Interviewer: A lone tryptophan sits in a loop of our target, a MoaD/ThiS family protein from Sphingomonadales, at a site that also takes in a strand and an alanine-rich helix. The binder is a nanobody.

The target sequence is MTDGKEARLQIELCGRLADPCGRVVEIAVPDAGLSVTAMLAALEQTHPALRQPLARGRIRACINEVVAPRDAWVAPGDLVALFPPVSGG

The starting nanobody is EVQLVESGGGVVQPGGSLRLSCAASGFSSSKTIDYWYRQAAGIERELIATIDTKGNTRYVDSVKGRFTISRDNSENTMYLQMNSLRAEDTGLYYCARFYILLGLRTYWGQGTLVTVSS

The two are predicted to dock like this:
Amino acid sequence: MTDGKEARLQIELCGRLADPCGRVVEIAVPDAGLSVTAMLAALEQTHPALRQPLARGRIRACINEVVAPRDAWVAPGDLVALFPPVSGG
Amino acid sequence: EVQLVESGGGVVQPGGSLRLSCAASGFSSSKTIDYWYRQAAGIERELIATIDTKGNTRYVDSVKGRFTISRDNSENTMYLQMNSLRAEDTGLYYCARFYILLGLRTYWGQGTLVTVSS
């Protein structure tokens, strides 16, 4: 990519996370990618109904079917799923 | 209007150091992801360093341990400290910033030239 153009990232919202905005949302992201932390911040900004669930919960992120820490890198085209905390709520 | 302006490029001998700056104007926010890219003649632009919204950094292997990206939010400026420079680091260096609060958009600087030669 010689000029930075925004790519699109599809994010699957699992369980109760799907209630406000549906099971899949899409956000603009840099072609170079971004961290999970930044992805979550971008998602909160573009989908305000997710702000409280994402801010309060211990949300798990999976990238390409592997649980990922907050500093893991997400590239356009990765399979991203977010899960709410299970049990202990 | 957001603008990014790089500075600090120049000519340096192998083993030398340079510090690049990228001053942003038009909007101030800590909710950004900052990037440094470089482009050598005849090759595609390469991402070399990032710093995310929380300050976590990542580097490509070819610069790890030699380059450090940092950010000063009070000055709305990002930096690239380049140490132990090699001839293969020669190229045009660009900053880019992804703004979460301005509609998820990336803005680019114009580039600053770094030449590493003996």

How do they meet?

Designer: Numbering each chain sequentially, binder Y35, T50 and R58 rest against that tryptophan, W73, while CDR3 covers the strand and helix. All structures and binding effects here are computed, not measured.

Interviewer: What does F to I at position 98 do?

Designer: Predicted binding is far weaker, so F stays. In CDR3, F98 lies against target V29 and P30, and with isoleucine no reliable complex emerges. A smaller, branched side chain probably cannot replace the ring's broad face.

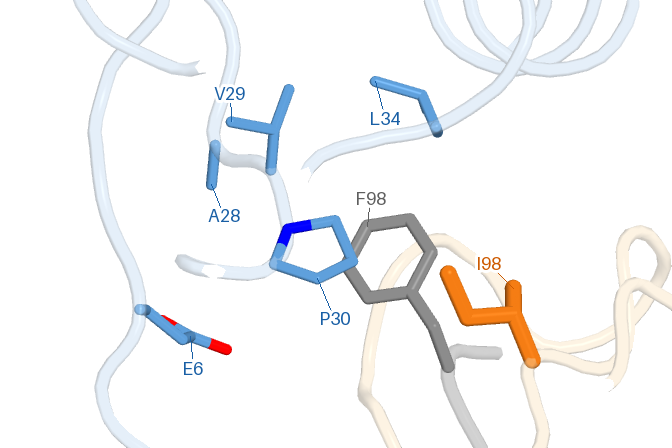
F to I at position 98, with the old side chain gray, the new one orange, and target E6, A28, V29, P30 and L34 blue. Throughout, dashed lines are the polar contacts of just the one model drawn; the text goes by what most predictions agree on, which may be fewer bonds.

Interviewer: And R to S at position 105, also in CDR3?

Designer: Predicted affinity is lower, and the change is dropped. Both side chains only graze target E6, so the contacts do not explain the loss.

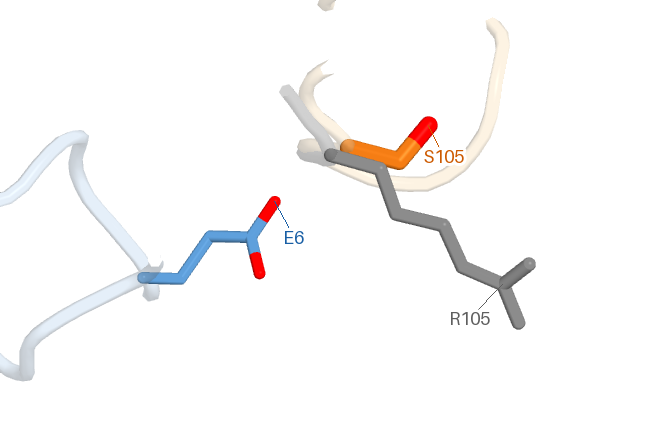
R to S at position 105, beside target E6.

Interviewer: What about K to R at position 54?

Designer: Predicted binding is about the same, and K stays. Either residue reaches from CDR2 to target T37, so the two long, positive side chains seem interchangeable here.

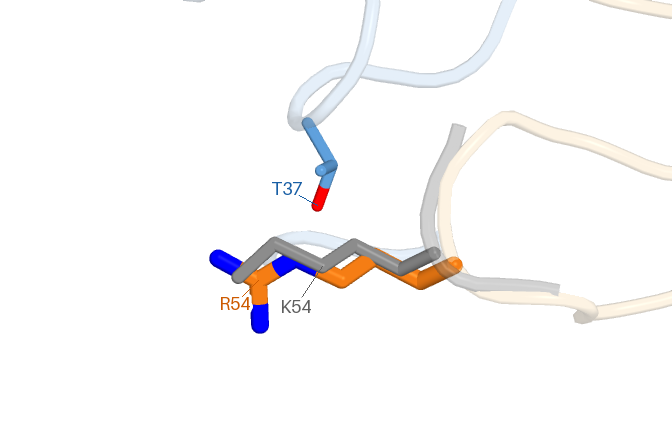
K to R at position 54, with target T37.

Interviewer: How does R to P at position 105 fare?

Designer: It brings a large predicted loss and is set aside. Arginine merely brushes target E6, yet the proline candidate has no dependable binding arrangement. Proline restricts the backbone and removes its amide hydrogen, which may disturb the neighboring binder residues L104 and T106, both in contact with the target.

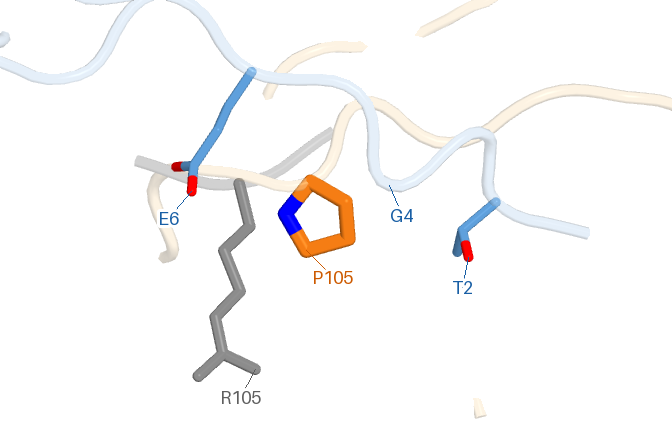
R to P at position 105, near target T2, G4 and E6.

Interviewer: And R to K at position 105?

Designer: Predicted affinity holds steady, so R remains. Lysine keeps the glancing contact with target E6, along with the positive charge and much of the length.

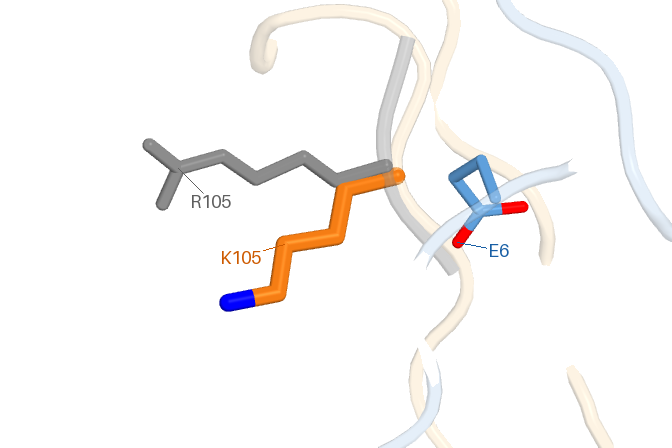
R to K at position 105, beside target E6.

Interviewer: In CDR1, what comes of I to D at position 33?

Designer: It is predicted to diminish binding and is not kept. Isoleucine sits against target L34 and A38. Aspartate instead hydrogen-bonds to the backbone and side chain of target S35, while binder F98 picks up L34. The new bonds may not repay the cost of partly burying a charge.

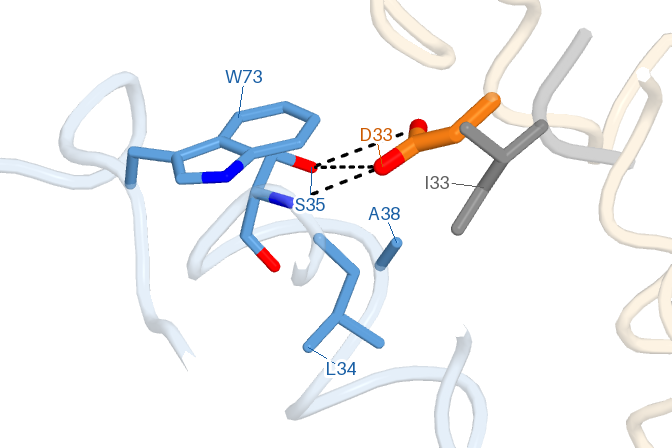
I to D at position 33, among target L34, S35, A38 and W73.

Interviewer: What happens with I to S at position 100?

Designer: Predicted affinity is much lower, so I stays. This CDR3 residue covers A41, A42 and Q45 on the target helix, whereas the serine candidate cannot be placed with confidence. The alanines offer a nonpolar surface that serine is probably too small and polar to cover.

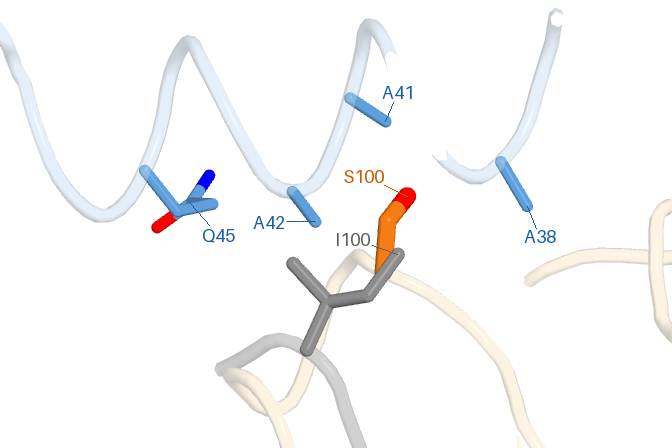
I to S at position 100, facing target A38, A41, A42 and Q45.

Interviewer: Next door, what about L to E at position 101?

Designer: Predicted binding is stronger, and this candidate becomes the current lead. Leucine leans on target Q45, while glutamate hardly meets it. Elsewhere, binder Y107 gains contact with target M1 and T2. The benefit may come from that adjustment, or from putting a charged side chain where water can reach it.

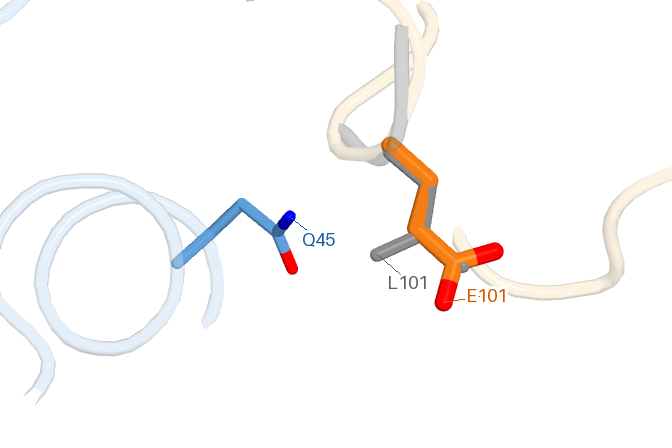
L to E at position 101, beside target Q45.

Interviewer: On that lead, how does I to Q at position 100 do?

Designer: The predicted loss is large, and I is retained. Isoleucine's fit against target A41, A42 and Q45 gives way to a complex too uncertain to interpret. Glutamine is longer than serine, so the shared problem is plausibly polarity or shape more than size alone.

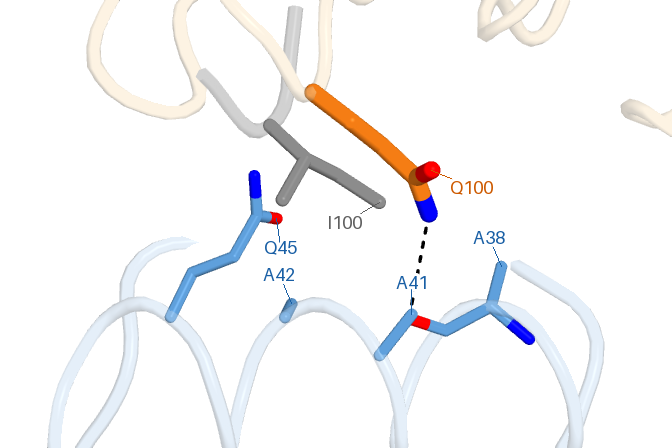
I to Q at position 100, facing target A38, A41, A42 and Q45.

Interviewer: And K to R at position 31, in CDR1?

Designer: Predicted binding is essentially unchanged, so K stays. Lysine skims target Q45, and arginine forms a hydrogen bond to it. Such a bond may do little more than replace one with water.

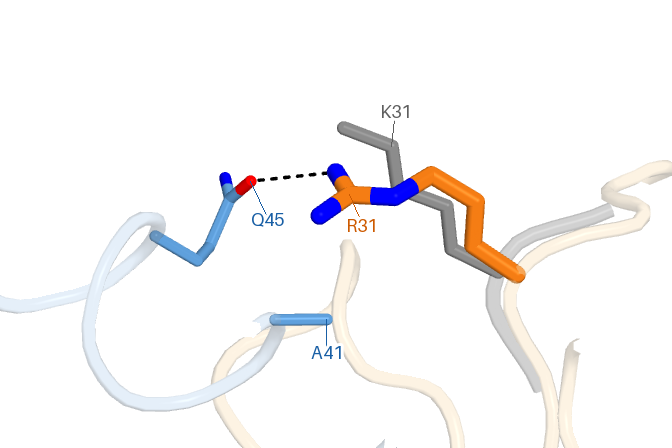
K to R at position 31, near target A41 and Q45.

Interviewer: What does F to Y at position 98 give?

Designer: Similar predicted affinity, leaving the current lead in place. Tyrosine preserves the contacts with target V29 and P30, adds A28 and L34, and hydrogen-bonds to the A28 backbone. Set beside the isoleucine result, this suggests that the aromatic ring is what counts.

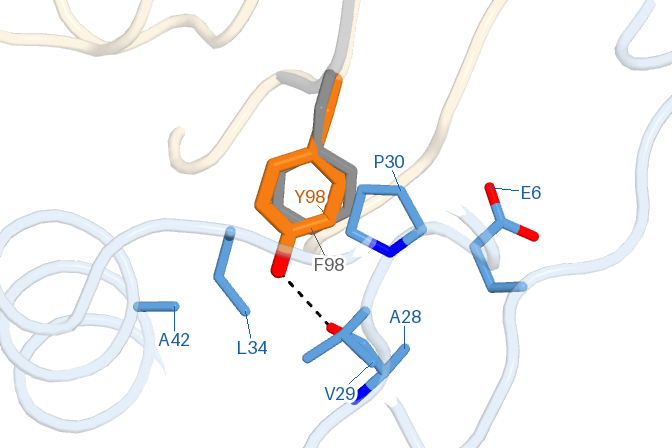
F to Y at position 98, with target residues including A28, V29, P30 and L34.

Interviewer: In CDR2, what about D to F at position 52?

Designer: It is predicted to diminish binding sharply, so D stays. Aspartate nestles against target S35 and hydrogen-bonds to it, while phenylalanine yields no trustworthy pose. The ring cannot make that bond and may also crowd the space.

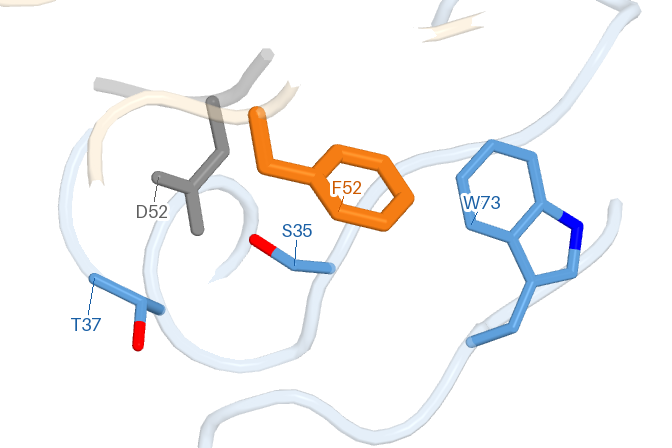
D to F at position 52, near target S35, T37 and W73.

Interviewer: And T to L at position 53?

Designer: That is a predicted gain, and it joins E101 in the current lead. Threonine contacts target A38 from CDR2, and leucine spans both T37 and A38. Wider nonpolar coverage of the helix probably helps, even though binder I33 loses target L34 and binder Y107 loses target M1.

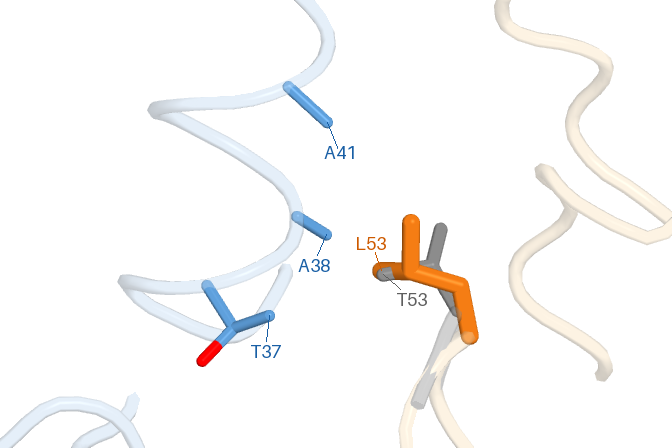
T to L at position 53, against target T37, A38 and A41.

Interviewer: How does I to T at position 33 turn out?

Designer: It is predicted to boost binding and is carried forward. Isoleucine presses on target A38 in this background, whereas threonine scarcely reaches it, and binder F98 gains target L34. Aspartate allows that same F98 contact, so the contact alone is no explanation. Perhaps a smaller residue helps here provided it is uncharged, though the two changes are made on different leads.

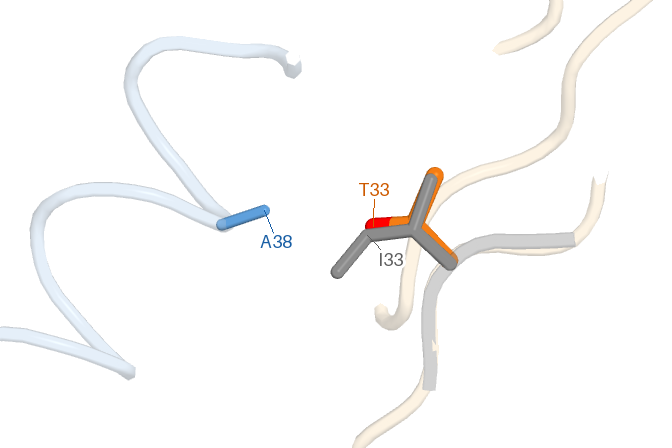
I to T at position 33, beside target A38.

Interviewer: Back in CDR3, what about L to N at position 104?

Designer: Predicted affinity stays level, and L remains. Leucine touches target I27, A28, A42 and T46. Asparagine keeps A28 and A42 and hydrogen-bonds to the A42 backbone, while binder F98 also reaches A42. These additions may offset the lost nonpolar contact.

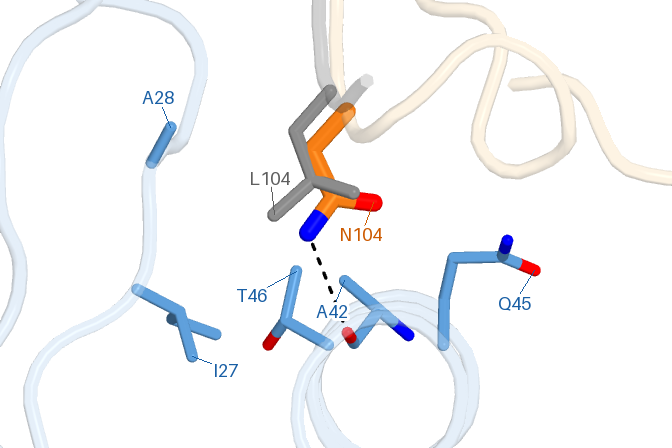
L to N at position 104, among target I27, A28, A42, Q45 and T46.

Interviewer: What does F to Y at position 98 do on the current lead?

Designer: There is no appreciable predicted gain or loss, so F stays. Both rings lie against target V29, P30 and L34. Tyrosine's hydrogen bond to the target A28 backbone again appears to add little.

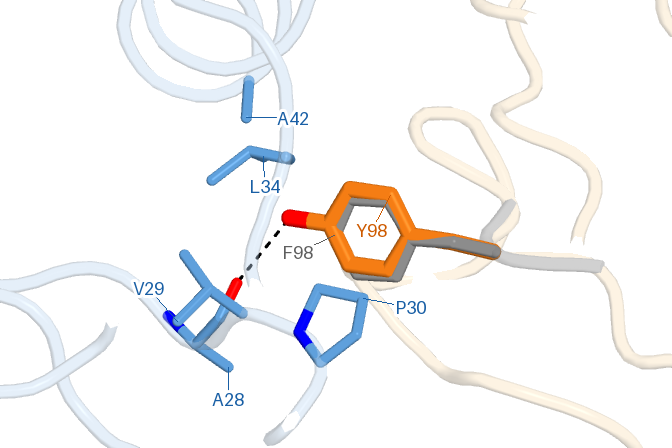
F to Y at position 98, with target A28, V29, P30, L34 and A42.

Interviewer: And R to Q at position 105?

Designer: Predicted binding is comparable, and R is kept. Arginine now lightly brushes target T2, G4 and E6, and glutamine brushes T2 and E6. With lysine and glutamine tolerated but serine and proline not, a long, flexible side chain may matter more than charge.

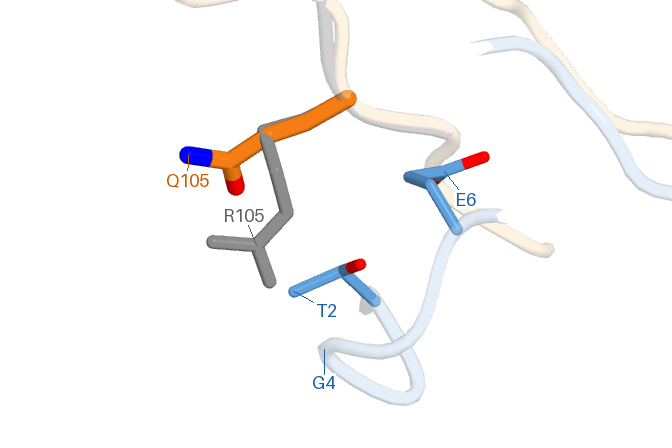
R to Q at position 105, near target T2, G4 and E6.

Interviewer: Which candidate ranks best overall?

Designer: The one combining L to E at position 101, T to L at position 53 and I to T at position 33. Its predicted binding is far stronger than the starting nanobody's, and its interface is modelled with confidence.

Its sequence is EVQLVESGGGVVQPGGSLRLSCAASGFSSSKTTDYWYRQAAGIERELIATIDLKGNTRYVDSVKGRFTISRDNSENTMYLQMNSLRAEDTGLYYCARFYIELGLRTYWGQGTLVTVSS

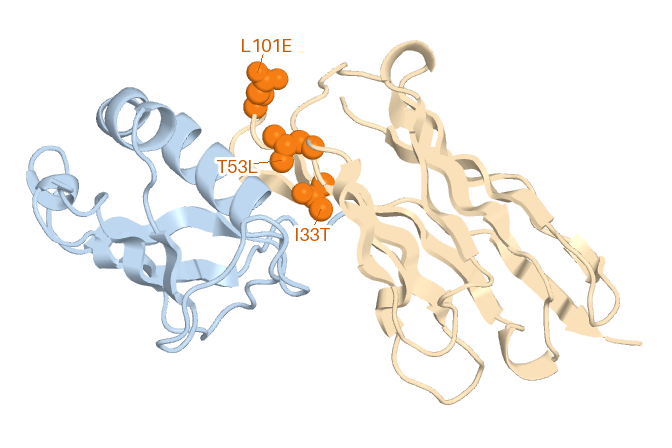
The whole final complex, with the target pale blue, the binder pale orange, and side chains that differ from the start as orange spheres.

Interviewer: So what does this target want from a binder?

Designer: The predictions favor an aromatic ring at binder position 98 over target V29, P30 and L34, a nonpolar isoleucine at 100 on the helix alanines, and a compact hydrogen-bonding aspartate at 52 beside target S35. They also favor leucine at 53 across target T37 and A38, a small neutral threonine at 33, and glutamate over leucine at 101. Binder Y35, T50 and R58 flank target W73, and binder T106 bonds to target T2 and E6, though no candidate tests those positions.

There is latitude for K or R at binder positions 31 and 54, L or N at 104, and R, K or Q at 105. The predictions argue against losing the ring at 98, polar residues at 100, a bulky ring at 52, aspartate at 33, and serine or especially proline at 105. Covering the target's nonpolar patches appears to matter more than adding hydrogen bonds, since no candidate with a new bond from the changed residue has higher predicted affinity.